# Side-chain replacements in a nanobody against a bacterial SET domain-containing protein

The target was a bacterial SET domain-containing protein: MIDIASMVNTQHKFKIRRSAPGMGLGLFAVAPIRKGEFVIEYTGELISNEEADKRRHTKYLFEVDDHTTIDGAARSNAARYMNHFCKPNVEAEIEAGQINFYALRNIEAGEELGYDYGKEYIDEFIKPHGCKCPKHARKQA

Starting nanobody (both chains numbered sequentially): QVQLVETGGGLVQPGGSLRLSCTASGFTSRDSIETWYRQAPGKQRELVAVIIRRFRLTNYTDSVRGRFTISRDNTKNMVYLQMNSLKPEDTAVYYCNVNRSESWGQGTQVTVSS

This is the structural model for those sequences.
């Protein structure tokens, strides 16, 4: 008989390790993750957008809706370690005030997780220094 | 077709403050980049401030860092530039933009003089 407790305990475990050269730390799957499966939540203090505007110099704000933002600066928010991938393996969905990441394909154990930060982010903050994601890293090394 | 309207400019003494406002009629998305530029007479338009909407991540040109603050009000679909400690060098027409488009508004004149 399948253990009901083990079926309910489907949350994945992750490791934070050094990513590819030039990308700093990254978030890595410990065990395989199936396409479409919930991967991780971007967690943190839920604040008003007005409060978010007062928080100068933070890098971990993630807007939820027209009124609220999650401040994901706490280290308990493991999702903050996910790097940008031009060919992502997870994507964010905003559901009932939560930012939830889902697998875009089957992910192997040990694989780094990454999502697309968006063209505008890339154009402003990444392209001036060269993109270091797995797809583009071969051109820089 | 995006139409941009800038307001809030005026004449102010050095050290003063102004708050500029920008509305963009037409579609904007949560993944947008919104910017303020300025253009002094005889000079090229230069970047002043940027906000990446999804992450509320901001950046500024060095000459205004610490004095100017870009922000946005989602409910009013408005972008602001709070300008403090104004200097004569800040005198220019100020323009907002969305996604670095080729569409420009009329701009709003800021004049800083004693």
């Amino acid at each position: 008989m399948i253990d009901i407790a083990s079926m309910v305990n489907t949350q994945h475990k992750f490791k934070i390790r050094r990513s590819a050269p030039g990308m700093g730390l990254g978030l890595f799957a410990v065990a395989p993750i199936r396409k479409g499966e919930f991967v991780i939540e971007y967690t943190g203090e839920l604040i008003s957008n007005e409060e978010a505007d007062k928080r100068r110099h933070t890098k971990y704000l993630f807007e939820v809706d027209d009124h609220t933002t999650i401040d994901g600066a706490a280290r308990s928010n493991a999702a903050r370690y996910m790097n940008h991938f031009c060919k992502p393996n997870v994507e964010a969905e905003i559901e009932a005030g939560q930012i939830n990441f889902y697998a875009l394909r089957n992910i192997e154990a040990g694989e780094e997780l990454g999502y697309d930060y968006g063209k505008e982010y890339i154009d402003e903050f990444i392209k001036p220094h060269g993109c270091k994601c797995p797809k583009h890293a071969r051109k820089q090394a | 077709q995006v139409q941009l309207v800038e307001t809030g400019g005026g004449l102010v003494q050095p050290g003063g403050s102004l708050r500029l406002s920008c509305t963009a009629s037409g579609f904007t998305s949560r993944d947008s980049i919104e910017t303020w530029y300025r253009q002094a007479p005889g000079k090229q338009r230069e970047l002043v401030a940027v906000i990446i909407r999804r992450f509320r991540l901001t950046n500024y040109t060095d000459s205004v860092r610490g004095r100017f603050t870009i922000s946005r009000d989602n409910t009013k679909n408005m972008v602001y530039l709070q300008m403090n400690s104004l200097k004569p060098e800040d005198t220019a027409v100020y323009y907002c933009n969305v996604n670095r488009s080729e569409s420009w508004g009329q701009g709003t004149q800021v004049t800083v003089s004693s």

All structures and effects described here were predicted computationally, and binding was never measured.

## Leu57Phe

Nanobody Leu57, in CDR2, rested against target Tyr121 and Phe125. Its replacement with phenylalanine was predicted to impair binding. No reliable pose emerged, but a rigid ring may have been too bulky beside this aromatic pair.

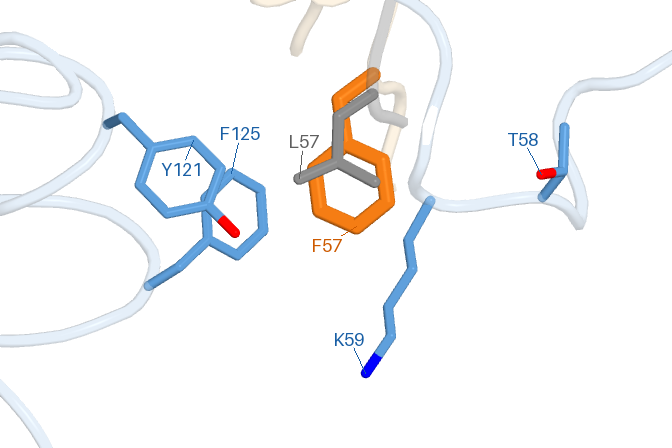
Leu57Phe near target Tyr121 and Phe125, with the old side chain gray, the new one orange and target residues blue. Here and below, any dashes link polar atoms that lie close in one sampled model; the discussion ignores those that don't recur across predictions.

## Ser32Arg, Arg56Lys and Arg100His

Nanobody Ser32 grazed target Glu120, while nanobody Arg56 touched target Asn49 and formed salt bridges with Asp53 and Glu63. Arg100 paired with target Glu124. The triple variant came out behind the starting design in the prediction. Its placement was uncertain; disrupted salt bridges were a possible cause, though no single replacement could be blamed.

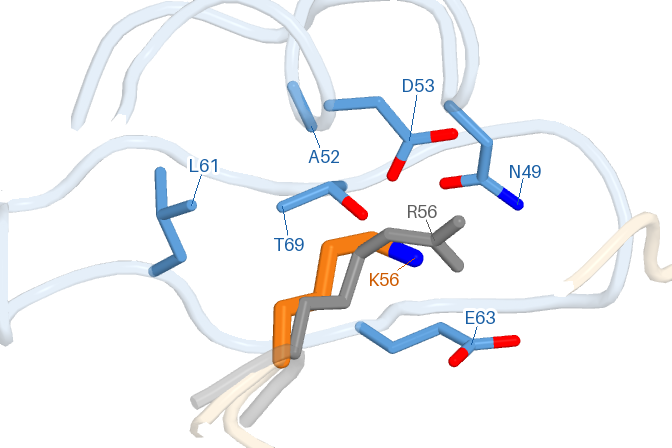
Arg56Lys near target Asn49, Asp53 and Glu63.

## Arg56Asn and Leu57Ile

These replacements altered the arginine bridging target Asp53 and Glu63 and the leucine against target Tyr121 and Phe125. The modelled interaction got weaker. Without a dependable pose, lost charge and altered branching both remained possible explanations.

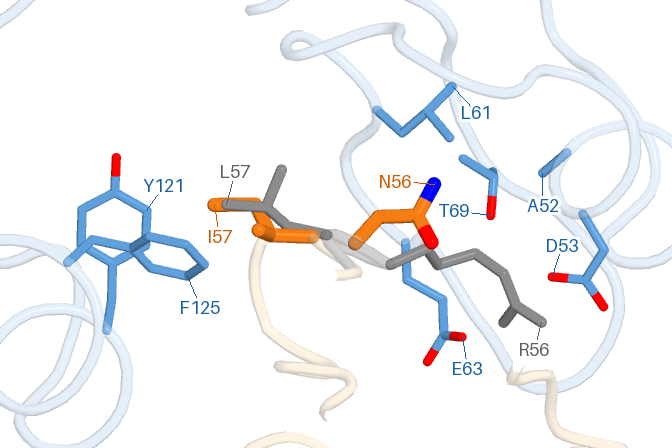
Arg56Asn and Leu57Ile overlaid on the earlier pose, near target Asp53, Glu63, Tyr121 and Phe125.

## Arg53Met, Leu57Val and Asn99Leu

Nanobody Arg53 lightly contacted target Glu63 and Asp66, Leu57 met the aromatic pair, and Asn99 brushed target Glu120. This variant was predicted to bind worse. It could not be placed reliably, but valine's shorter reach or the loss of positive charge near acidic residues may have contributed.

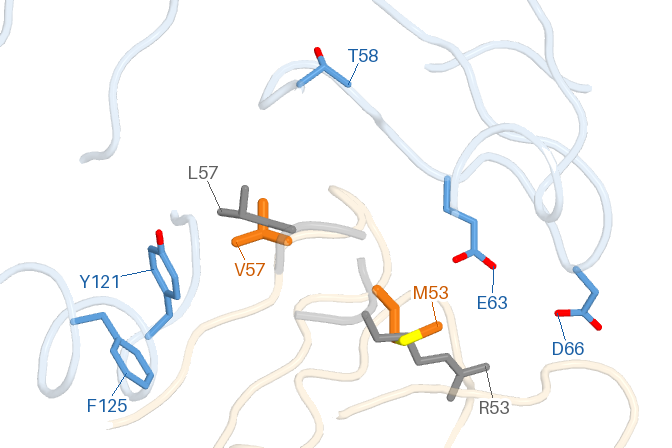
Leu57Val and Arg53Met near target Glu63, Asp66, Tyr121 and Phe125.

## Arg56Ser

Nanobody Arg56, the partner of target Asp53 and Glu63, was replaced alone. Serine weakened the modelled interaction, and the starting design remained the current lead. No clear pose resulted; a small, neutral side chain presumably supplied neither arginine's salt bridges nor its packing.

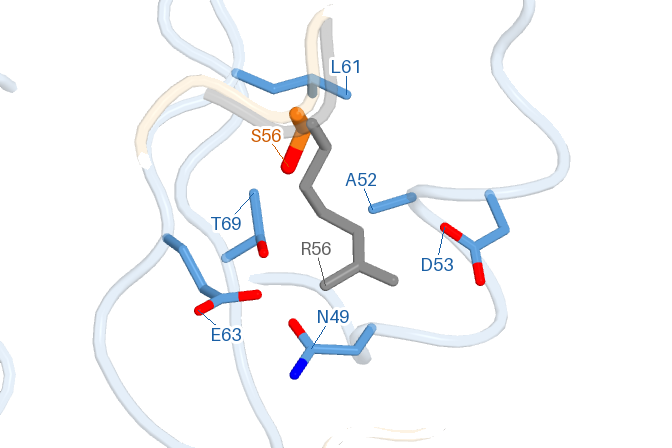
Arg56Ser overlaid on the earlier pose, near target Asn49, Asp53 and Glu63.

## Asp31Pro and Arg56Trp

Asp31, in CDR1, scarcely reached target Glu120, whereas nanobody Arg56 engaged target Asn49, Asp53 and Glu63. Together the replacements were predicted to improve binding, and the variant became the current lead.

Trp56 lay against target Asn49, Ala52, Asp53 and Leu61 and hydrogen-bonded to Thr69. Nanobody Ser32 and Arg54 gained hydrogen bonds to target Glu120 and the Tyr117 backbone, respectively, although some packing was lost elsewhere. Pro31 made no persistent contact, but may have stiffened CDR1 or removed an unfavorable negative charge. This variant alone could not apportion the credit.

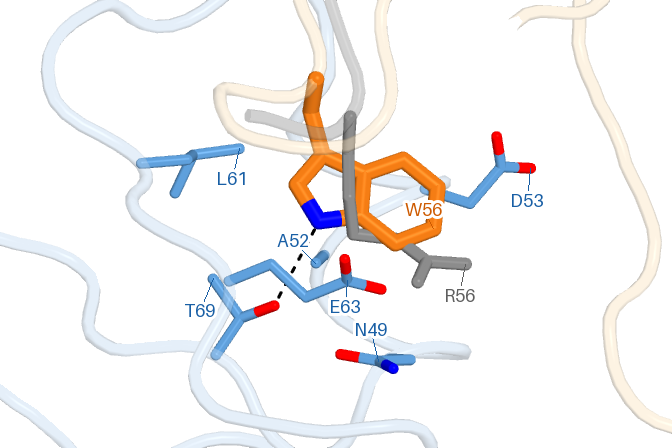
Arg56Trp near target Asn49, Ala52, Asp53, Leu61 and Thr69.

## Arg54Tyr and Asn59Asp

Nanobody Arg54 contacted target Phe62, paired backbone to backbone with Glu63, and hydrogen-bonded to the main chain of Asp116 and Tyr117. Asn59 touched target Phe125. The variant fell far behind the current lead in the prediction. Its pose was unresolved, but tyrosine probably could not reproduce arginine's hydrogen bonds, and aspartate added negative charge near an acidic helix.

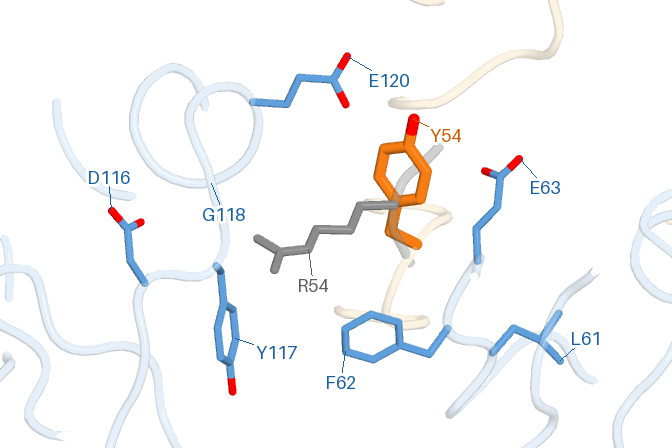
Arg54Tyr near target Phe62, Glu63, Asp116 and Tyr117.

## Ser32Asn and Phe55Leu

Nanobody Ser32 hydrogen-bonded to target Glu120, and Phe55 nestled among target Phe62, Tyr117 and Tyr121. Replacing both made the modelled interaction much weaker. No trustworthy pose was obtained. Leucine may have underfilled the aromatic cluster, although its effect was inseparable from that of Asn32.

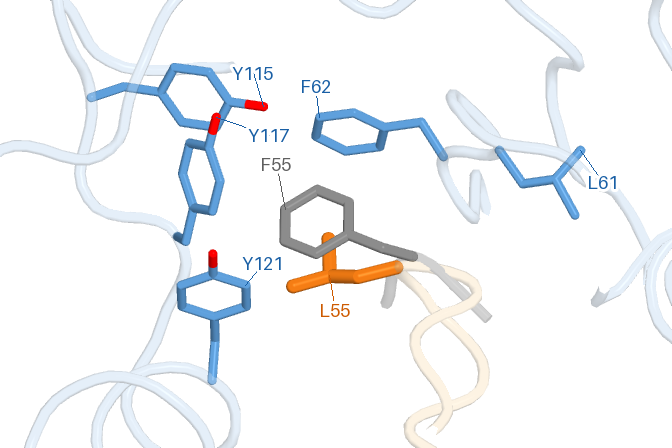
Phe55Leu overlaid on the earlier pose, near target Phe62, Tyr117 and Tyr121.

## Trp56Asn

Nanobody Trp56 covered target Asn49, Ala52, Asp53 and Leu61 and bonded to Thr69. With asparagine there, the nanobody was predicted to bind far worse. It lacked a well-defined pose and, like the serine variant, suggested that a short polar residue could not fill this site.

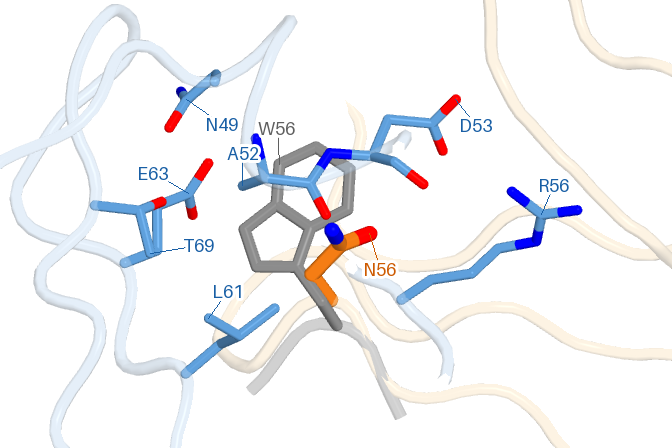
Trp56Asn overlaid on the earlier pose, near target Ala52, Asp53, Leu61 and Thr69.

## Arg30Gly and Arg54Asn

Nanobody Arg30 formed salt bridges with target Glu63 and Asp66, while Arg54 linked the target's Phe62–Glu63 strand and Asp116–Tyr117 loop. The replacements were predicted to impair binding severely. New contacts could not be assigned, but removing two long, positive side chains plausibly suited this acidic surface poorly.

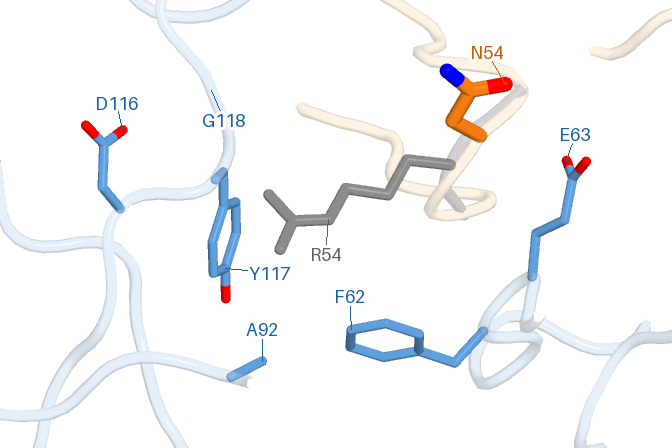
Arg54Asn near target Phe62, Glu63, Asp116 and Tyr117.

## Trp56Arg

This replacement restored arginine in place of the tryptophan lying between the target's Asn49–Asp53 helix, Leu61 and Thr69. The variant came out ahead in the prediction and became the current lead.

Arginine regained the salt bridges to target Asp53 and Glu63, touched Ala52 and Leu61, and hydrogen-bonded to the Asn49 backbone. Framework Arg72 also paired with target Asp53. Charge pairing apparently outweighed the ring's packing in this background. Because the current lead now differed from the start only by Asp31Pro, the earlier gain could be traced to that replacement.

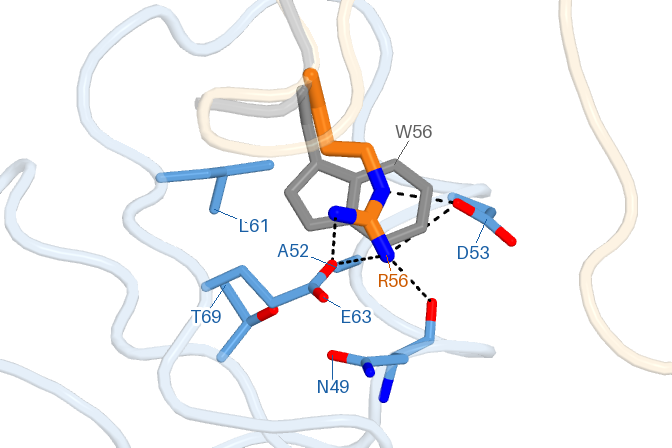
Trp56Arg near target Asn49, Asp53, Leu61 and Glu63.

## Arg30Asn, Asn59Leu and Arg100Lys

Nanobody Arg30 paired with target Glu63 and Asp66, Asn59 touched target Phe125, and Arg100 paired with target Glu124. The modelled interaction became far weaker. No convincing pose remained. Lost charge at position 30 may have mattered, as may lysine's more limited hydrogen bonding, but neither was isolated.

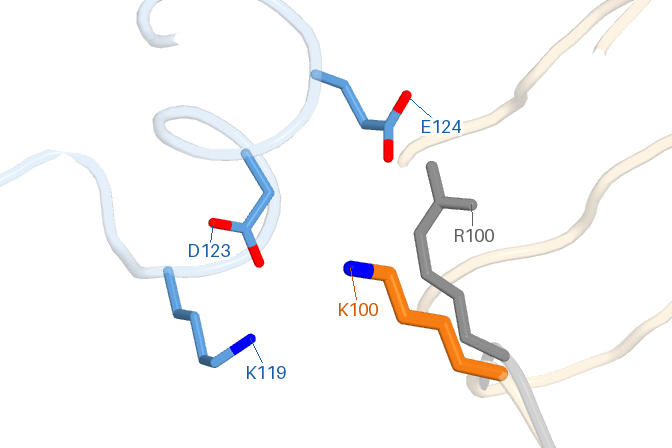
Arg100Lys overlaid on the earlier pose, near target Lys119, Asp123 and Glu124.

## Ile51Asp, Arg56Trp and Thr58Ser

In CDR2, Ile51 had no consistent target contact, Arg56 bridged target Asp53 and Glu63, and Thr58 skimmed target Phe125. This variant was predicted to bind far better and became the current lead.

Asp51 formed a salt bridge with the target's own Arg56. Nanobody Trp56 also leaned against that arginine and recovered its earlier packing and its hydrogen bond to target Thr69, while Ser58 made only marginal contacts. Nanobody Arg53 gained a salt bridge to target Asp66, and Asn59 a hydrogen bond to target Glu124. Tryptophan had previously trailed arginine, so its value probably depended on context, with aspartate and the ring perhaps accommodating target Arg56 jointly.

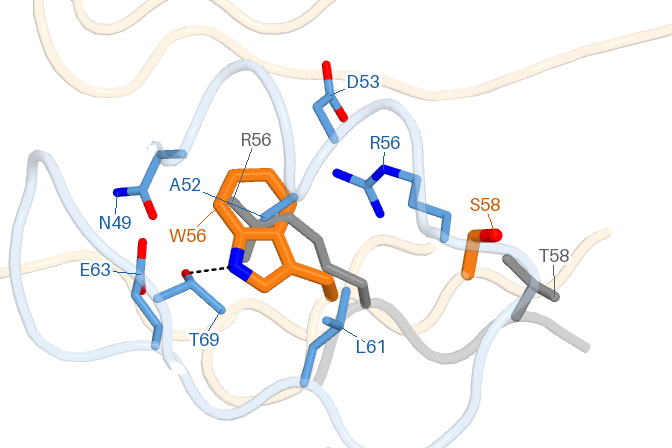
Arg56Trp and Thr58Ser, with target Asp53, Arg56, Leu61 and Thr69.

## Asn59Tyr and Arg100Tyr

Nanobody Asn59 bonded to target Glu124 and touched Phe125, while Arg100 now paired with target Glu120 and Asp123. The two tyrosines were predicted to impair binding. Tyr59 kept only the Phe125 contact, Tyr100 hydrogen-bonded to target Glu124, and Ser58 gained a hydrogen bond to target Arg56. These bonds probably did not offset the lost salt bridges.

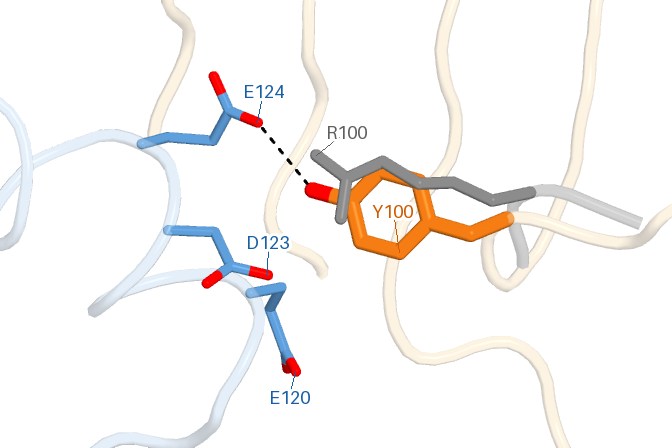
Arg100Tyr near target Glu120, Asp123 and Glu124.

## Arg54Ile and Trp56Arg

Nanobody Arg54 held the backbone of target Asp116 and Tyr117, and Trp56 covered the patch containing target Arg56. The prediction placed this variant far behind the current lead.

Ile54 retained the contacts with target Phe62 and the Glu63 backbone but lost the bonds to the loop. Nanobody Arg56 recovered its salt bridges yet sat close to the like charge of target Arg56. The contacts recently gained by Arg53 and Asn59 also disappeared. Both repulsion and lost hydrogen bonds may have contributed.

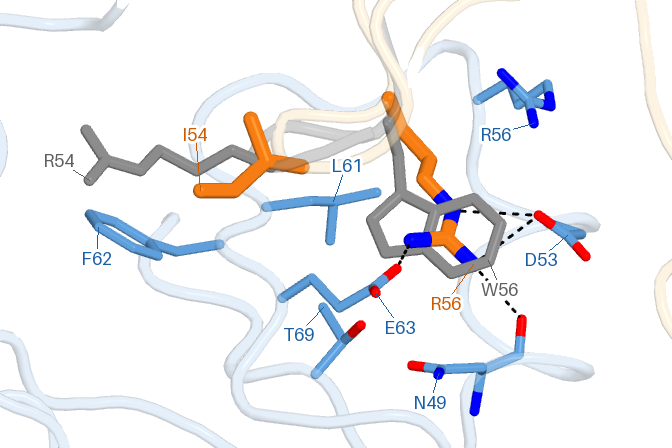
Trp56Arg and Arg54Ile near target Asp53, Arg56, Phe62 and Glu63.

## Asp31Pro, Ile51Asp, Arg56Trp and Thr58Ser together

The best design carried these four replacements and was predicted, with a confidently modelled interface, to bind far better than the start: QVQLVETGGGLVQPGGSLRLSCTASGFTSRPSIETWYRQAPGKQRELVAVDIRRFWLSNYTDSVRGRFTISRDNTKNMVYLQMNSLKPEDTAVYYCNVNRSESWGQGTQVTVSS

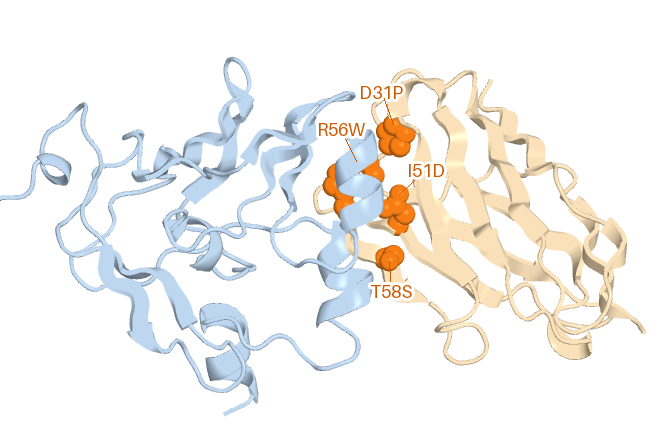
The whole complex, with the target pale blue, the nanobody pale orange and side chains differing from the start as orange spheres.

The predictions favored an interface carried by CDR2. Aromatic Phe55 sat among target Phe62, Tyr117 and Tyr121, flanked by aliphatic Ile52 and Leu57, while Arg54 supplied hydrogen bonds to the target backbone. Position 56 called for a large side chain: arginine alongside Ile51 and Thr58, or, better still, tryptophan alongside Asp51 and Ser58, a combination that complemented target Arg56.

Around this core, the predictions favored proline at 31, small hydrogen-bonding residues at 32 and 59, and arginines at 30, 53 and 100 facing target Glu63, Asp66, Glu120 and Asp123. They disfavored short polar residues at 56 and phenylalanine at 57. Variants that replaced Arg30, Arg54, Phe55 or Arg100, or put isoleucine or valine at 57, were also predicted to bind worse, although those replacements were seen only in combination with others.